# A nanobody interface with a SiaC family domain

The target, a SiaC family regulatory phosphoprotein domain-containing protein from Bacteroidota: MENINRIEAADCPKINFDKKSKIFRITGNSYPENCETIYEPIKQFIENYNINENKMLNLEFQFNLINSTSIVYIAQIIMKIAELAQKGLQVSIKWIYDLNDEELLDLGKKLSSISNLPFEYVGIEEEK

The starting nanobody: EVQLVESGGGLVQAGGSLRLSCVASGIDFDDAVLAWYRQPPGNERDWVATIFITFPRYADSVKGRFTVSRDNAKNTLYLQMNSLEPEDTATYYCWDDENQIWGQGTLVTVSS

This is the structural model for those sequences.
Amino acid sequence: MENINRIEAADCPKINFDKKSKIFRITGNSYPENCETIYEPIKQFIENYNINENKMLNLEFQFNLINSTSIVYIAQIIMKIAELAQKGLQVSIKWIYDLNDEELLDLGKKLSSISNLPFEYVGIEEEK
Amino acid sequence: EVQLVESGGGLVQAGGSLRLSCVASGIDFDDAVLAWYRQPPGNERDWVATIFITFPRYADSVKGRFTVSRDNAKNTLYLQMNSLEPEDTATYYCWDDENQIWGQGTLVTVSS
């Protein structure tokens, strides 16, 4: 598996894959100048995920701000994950959102609907 | 003020094609999850296809024959129906998932 880990920036999310637990996490803001730099490696990681060696993949998405171009890439990634699930991969998806951000919750529901994958929605309360 | 208006239904012979349209108003069309359903005579409504952005999903019964698409400039959802069979006879409805709203429906009759 390629190393897709990324340090968080103001306009780019943190990305981490833990090989032992099979947990993929993406956290933070996503409005980079070039979404391809962020998301194309993730697309390749999912496309090359070896379901013969790995029977599960757990994903956690926690966006603060996300722009339209990033949403298209996330949708592509989710649709590819749905393809793997149809081939037998055990998938869990956790969508973590600020309780005050109804639009972010709504985005998670739209992605769940089009992919036909169940999401776990985790509302959090921001400090202060 | 959310409205969905279907059109394009009619009578067609088996093997023929039709394109249905659904014009939406009062919604954030570009971000909408939109779908087609159909209700055969005397039966329940069945899901046909859903689209979000450019990503479609289809019922097995129509996959390969029907294509859902959208024109964001016209706030219009389309259903291209090819290789129609009598079993496709139904009233076809447009659905907006966020607002939970149906259109009025357009009747498609496929004759032998």

The site is a largely helical surface, with hydrophobic target residues Ile71, Val72, Ala75, Met79, Leu111 and Ile114 alongside polar Gln76, Asp106, Lys110, Ser113 and Asn116. The binder's CDR2 supplies most starting contacts, while CDR1 and CDR3 meet target Lys110. Numbering is sequential along each chain, not by an antibody scheme.

All structures and binding changes come from computational prediction, not measurement.

## CDR2 and the hydrophobic surface

Step 1 combines I53F and P56T. Binder Ile53 packs against target Val72, while Pro56 grazes target Met79 and Ile114. With these substitutions, predicted affinity increases, and both are carried forward. Phe53 reaches target Ile71 as well as Val72, and Thr56 remains peripheral. Wider hydrophobic coverage may help, although replacing proline could also relax the loop.

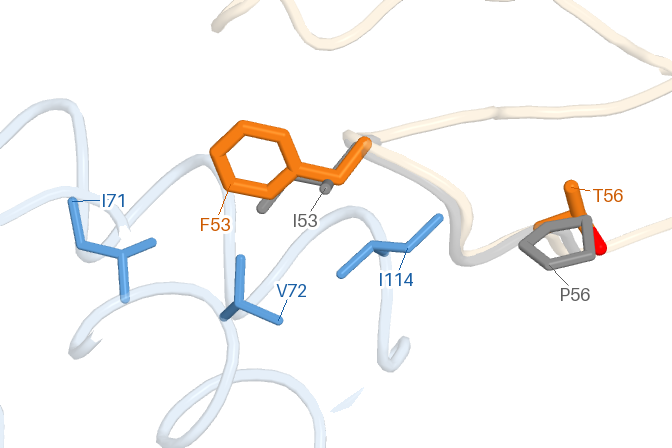
I53F and P56T near target Ile71, Val72 and Ile114, with old side chains gray, new ones orange and target residues blue. Here and below, any dashes link polar atoms that lie close in one sampled model; the text goes by what most predictions agree on, which may be fewer bonds.

Step 2 makes T50F, where the binder's threonine rests on target Ile114. In predicted binding, this is a large setback from the best design so far. Phe50 still contacts Ile114, but binder Arg57 loses its hydrogen bond to the target Ser113 backbone and its packing on Asn116. The ring probably disturbs this polar arrangement.

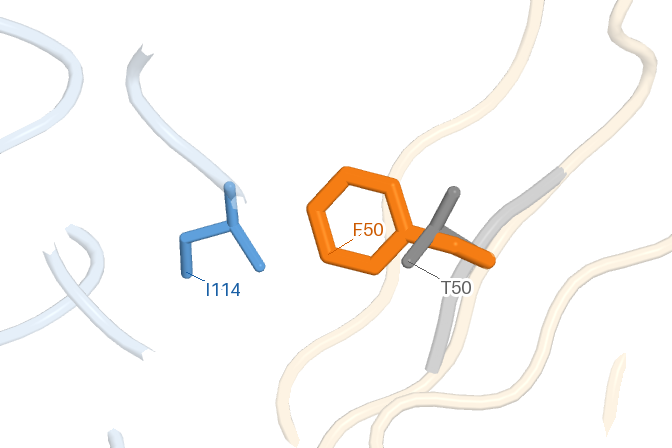
T50F beside target Ile114, with the old binder laid onto the new pose.

Step 3 makes F53L, replacing the ring that covers target Ile71 and Val72. The variant is predicted to bind better and becomes the best design so far. Leu53 only brushes those residues, binder Arg57 regains packing on target Ile114, and binder Glu98 loses its salt bridge to target Lys110. The contacts offer no clear explanation, though a smaller side chain may let the loop settle.

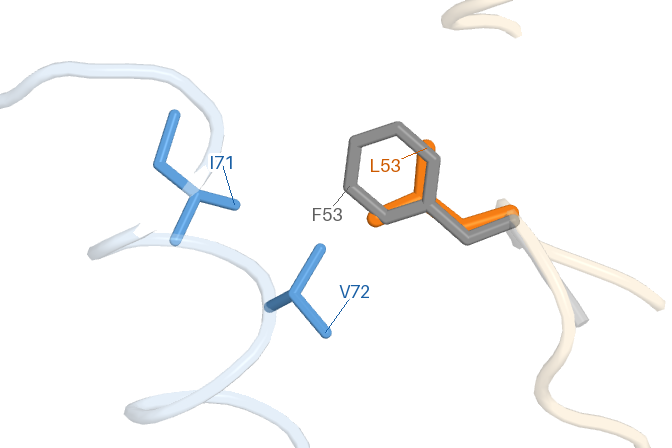
F53L beside target Ile71 and Val72.

Step 4 makes I51W at a binder residue that scarcely meets target Ile114. Predicted binding is sharply reduced. Trp51 is just as peripheral, and the Glu98 salt bridge to target Lys110 returns. Position 51 usually faces into the nanobody core, so tryptophan may strain the base of CDR2.

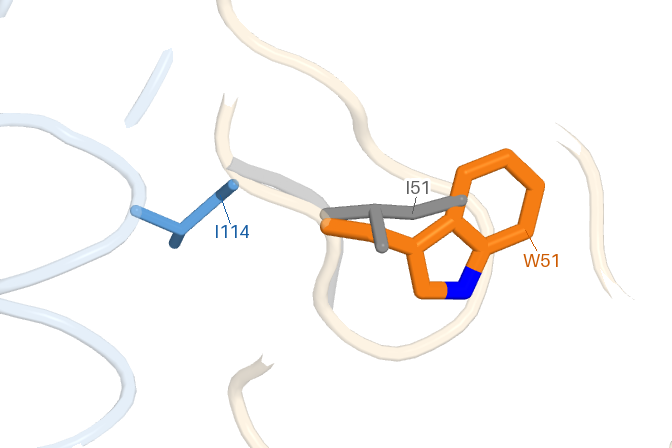
I51W near target Ile114.

## CDR3 and the flanks of CDR2

Step 5 combines L53F, D97P and E98Y. Binder Leu53 lightly touches target Ile71 and Val72, Asp97 grazes target Ser113, and Glu98 lies near the like-charged target Asp106. The variant shows a large loss in predicted affinity. Phe53 packs more fully and Tyr98 hydrogen-bonds to Asp106, but Pro97 has no stable contact. The return to phenylalanine undoes step 3, and proline may additionally distort CDR3.

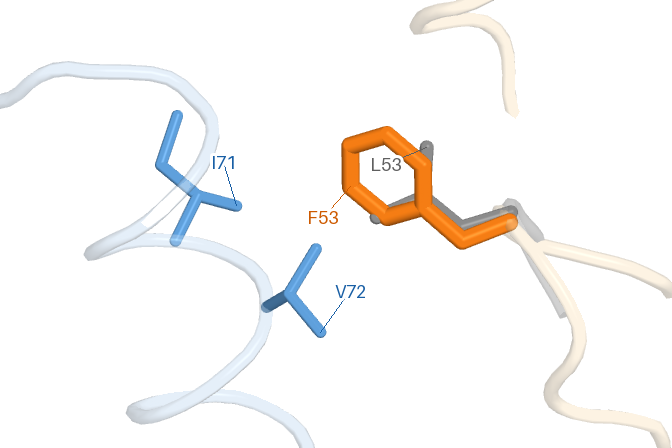
L53F beside target Ile71 and Val72.

Step 6 pairs T50M with R57T. Binder Thr50 sits on target Ile114, while Arg57 hydrogen-bonds to the target backbone at Ser113 and Ile114 and packs on Ile114 and Asn116. With this pair, affinity is expected to fall steeply. Met50 contacts Ser113 and Ile114, but Thr57 makes neither hydrogen bond. Losing that anchor is a likely contributor.

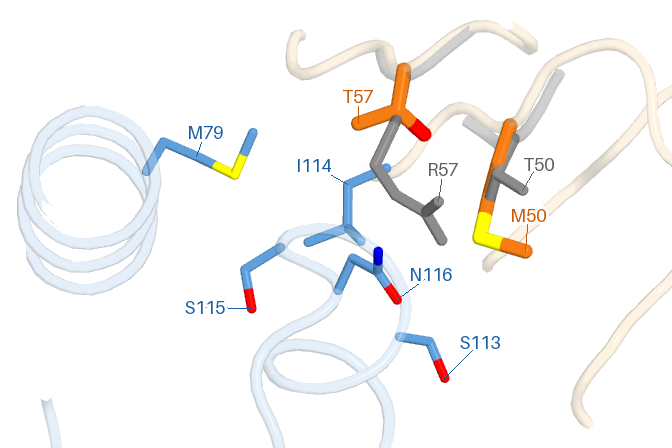
R57T and T50M among target Met79, Ser113, Ile114, Ser115 and Asn116.

Step 7 pairs F52E with F55W. Binder Phe52 lies against target Lys110 and Ile114, and Phe55 against target Ala75, Gln76, Met79 and Ile114. In modelled binding, the pair falls far behind the best design so far. No reliable pose emerges, so new contacts cannot be assigned. Burying a carboxylate or enlarging the ring at 55 could each be costly.

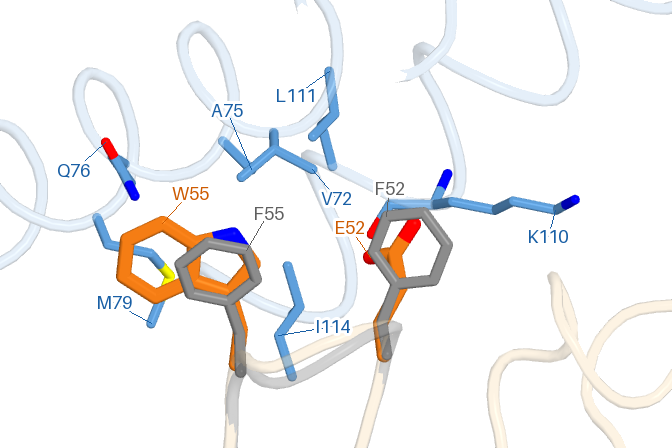
F55W and F52E near target Ala75, Met79, Lys110 and Ile114, with the variant laid onto the earlier design's pose.

Step 8 combines T50K, F55V and Q100R. Binder Thr50 touches target Ile114, Phe55 covers target Ala75, Gln76, Met79 and Ile114, and Gln100 has no persistent contact. This variant is predicted to bind better, and all three substitutions are retained. Lys50 keeps the Ile114 contact and hydrogen-bonds to target Ser113, Val55 preserves the ring's contacts, and Arg100 stays uninvolved. Binder Phe52 now also reaches target Leu107 and Leu111. A closer fit and the added hydrogen bond are plausible causes, but neither is isolated.

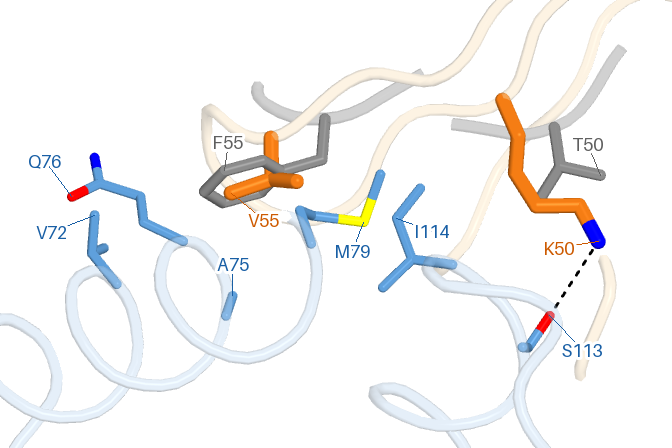
F55V and T50K near target Ala75, Gln76, Met79, Ser113 and Ile114.

Step 9 combines I51Q, L53R and E98I. Binder Ile51 skims target Ile114, Leu53 now packs on target Ile71 and Val72, and Glu98 neighbors target Asp106. Predicted binding is reduced. Arg53 keeps its packing and hydrogen-bonds to target Ser68, and Ile98 contacts target Lys110, but binder Val55 loses target Gln76. Gln51 remains marginal to the interface. A polar residue facing the core, or a charge over hydrophobic surface, may outweigh the additions.

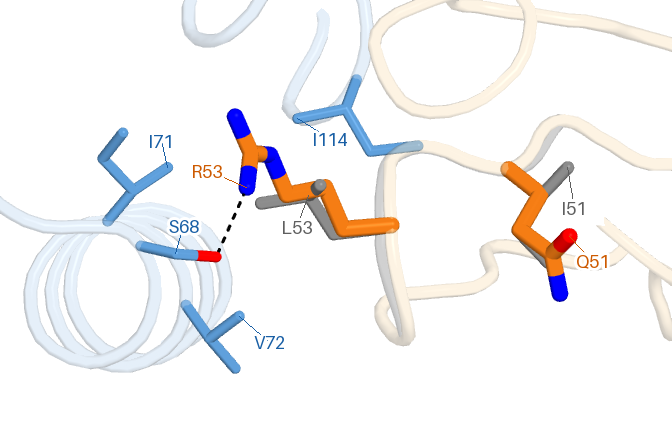
L53R and I51Q near target Ser68, Ile71, Val72 and Ile114.

Step 10 combines V55L, D97T and E98Y. Binder Val55 fills the patch around target Ala75 and Met79, Asp97 now hydrogen-bonds to target Ser113, and Glu98 sits near target Asp106. The variant shows a large drop in computed affinity. Its pose is too uncertain to interpret, leaving the cause unresolved.

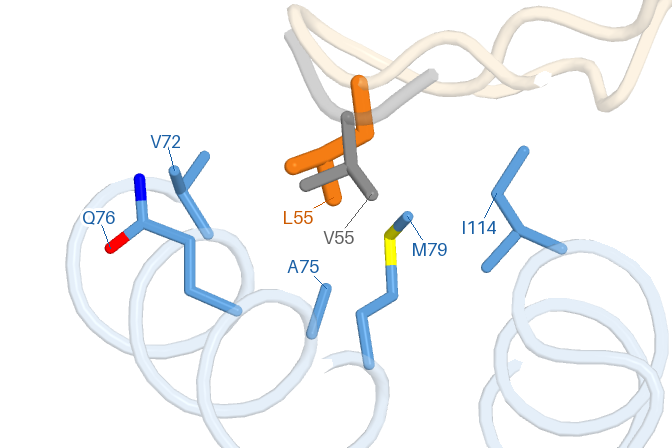
V55L near target Val72, Ala75, Gln76, Met79 and Ile114.

## The Ser113–Asn116 segment and its neighbors

Step 11 combines V55I, R57H and E98K. Binder Val55 occupies the target Ala75 patch, and Glu98 faces target Asp106. Arg57 bonds to the target backbone at Ser113 and Ile114 and packs on Met79 and Asn116. With these substitutions, affinity is expected to stay about level, and the best design so far is unchanged. Ile55 keeps valine's contacts, His57 retains the Ile114 backbone bond, and Lys98 forms a salt bridge with Asp106. Binder Lys50 shifts to bond with the Ser113 backbone and Asn116. Each substitution may be tolerated, or gains and losses may cancel.

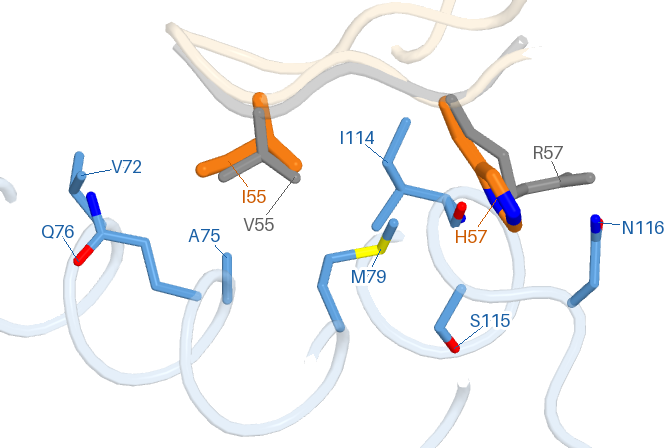
R57H and V55I near target Ala75, Met79, Ile114, Ser115 and Asn116.

Step 12 makes R57S alone, replacing the arginine that bonds to the target backbone at Ser113 and Ile114. In predicted binding, this is a setback. Ser57 forms neither bond and only brushes target Met79, Ile114 and Asn116. Position 57 appears to need reach as well as a hydrogen-bond donor.

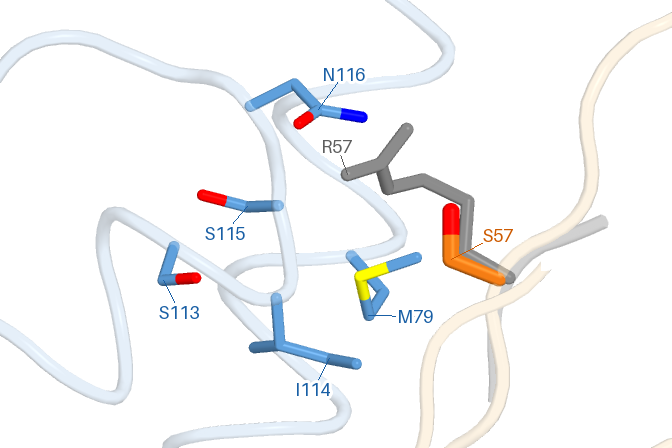
R57S near target Met79, Ser113, Ile114, Ser115 and Asn116.

Step 13 combines K50Q, T54A and R57E. Binder Lys50 and Arg57 both hydrogen-bond to the target's Ser113–Ile114 segment, while Thr54 grazes target Val72 and Gln76. The variant is predicted to bind much worse. Gln50 bonds to the Ile114 backbone and Ala54 packs on Val72, but Glu57 keeps only Met79, and binder Phe52 and Val55 lose contacts. Glutamate cannot donate to backbone carbonyls, which probably contributes.

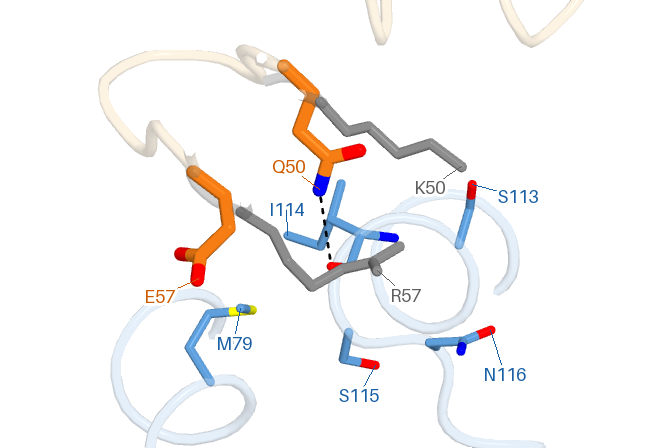
R57E and K50Q near target Met79, Ser113, Ile114, Ser115 and Asn116.

Step 14 makes D97N, where the binder's aspartate hydrogen-bonds to target Ser113. Modelled binding is reduced. Asn97 keeps the bond, so the contacts do not explain the loss. The charge may matter, perhaps by strengthening that bond or balancing binder Lys50.

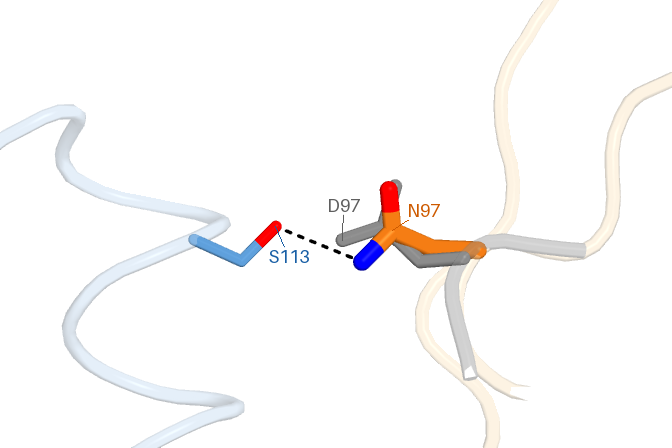
D97N beside target Ser113.

Step 15 pairs V55F with D97N. Binder Val55 contacts target Ala75, Gln76, Met79 and Ile114, and Asp97 bonds to target Ser113. The variant shows a large loss in predicted affinity. Phe55 trades Met79 and Ile114 for target Val72, Asn97 scarcely reaches Ser113, and binder Phe52 loses target Leu107 and Leu111. The loss exceeds that of D97N alone, suggesting that the ring displaces the loop in this background.

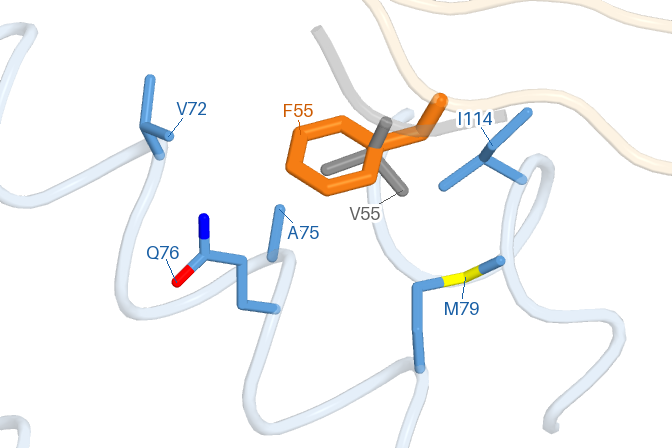
V55F near target Val72, Ala75, Gln76, Met79 and Ile114.

Step 16 pairs K50L with E98D. Binder Lys50 bonds to target Ser113 and packs on Ile114, while Glu98 lies near target Asp106. With this pair, affinity is expected to decrease sharply. Asp98 forms a salt bridge with target Lys110, but Leu50 keeps only the packing, and binder Phe52 and Val55 lose contacts. Removing the polar tip at 50 may loosen CDR2.

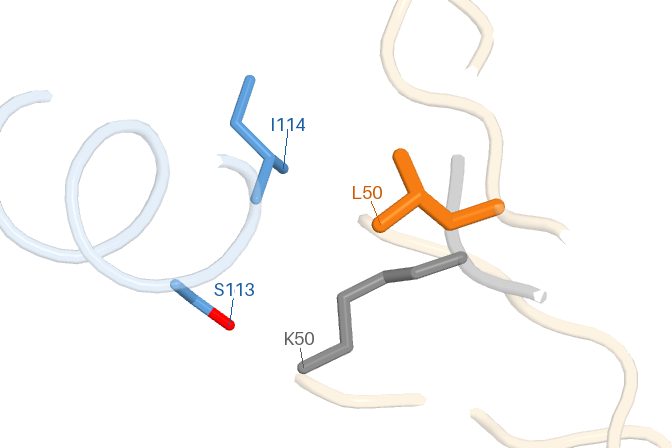
K50L near target Ser113 and Ile114.

## The resulting complex

The best design overall comes from step 8 and carries T50K, I53L, F55V, P56T and Q100R. It has a confidently modelled interface and is predicted to bind far better than the start.

Its sequence: EVQLVESGGGLVQAGGSLRLSCVASGIDFDDAVLAWYRQPPGNERDWVAKIFLTVTRYADSVKGRFTVSRDNAKNTLYLQMNSLEPEDTATYYCWDDENRIWGQGTLVTVSS

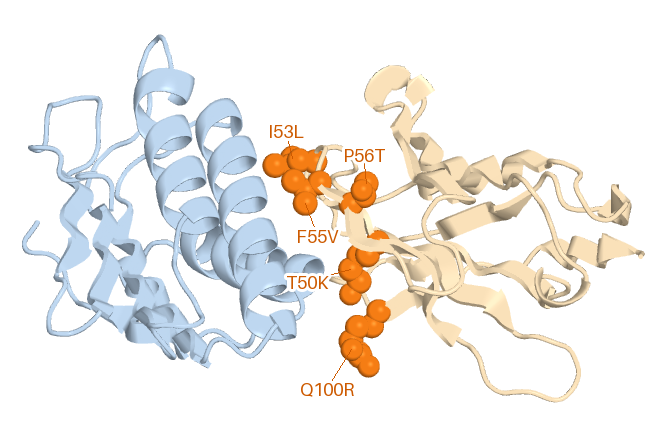
The whole final complex, with the target pale blue, the binder pale orange and side chains that differ from the start as orange spheres.

## What the target wants

The predictions favor compact aliphatic side chains on the target's hydrophobic surface: binder Leu53 over Ile71 and Val72, and Val55, or possibly isoleucine, over Ala75, Gln76, Met79 and Ile114. Binder Phe52 spans target Ile71, Leu107, Lys110, Leu111 and Ile114, although it is never varied alone. Binder Asp31 and Val33 also hold target Lys110 and remain untested.

Along the target's Ser113–Asn116 segment, the predictions favor polar partners: lysine at binder position 50, aspartate at 97, and a far-reaching donor at 57, namely arginine or perhaps histidine.

They disfavor bulky rings at 50, 51 and 55, short or acidic residues at 57, and removal of the charge at 97. Salt bridges from position 98 accompany no predicted gain, so added contacts there appear less valuable than a well-seated CDR2.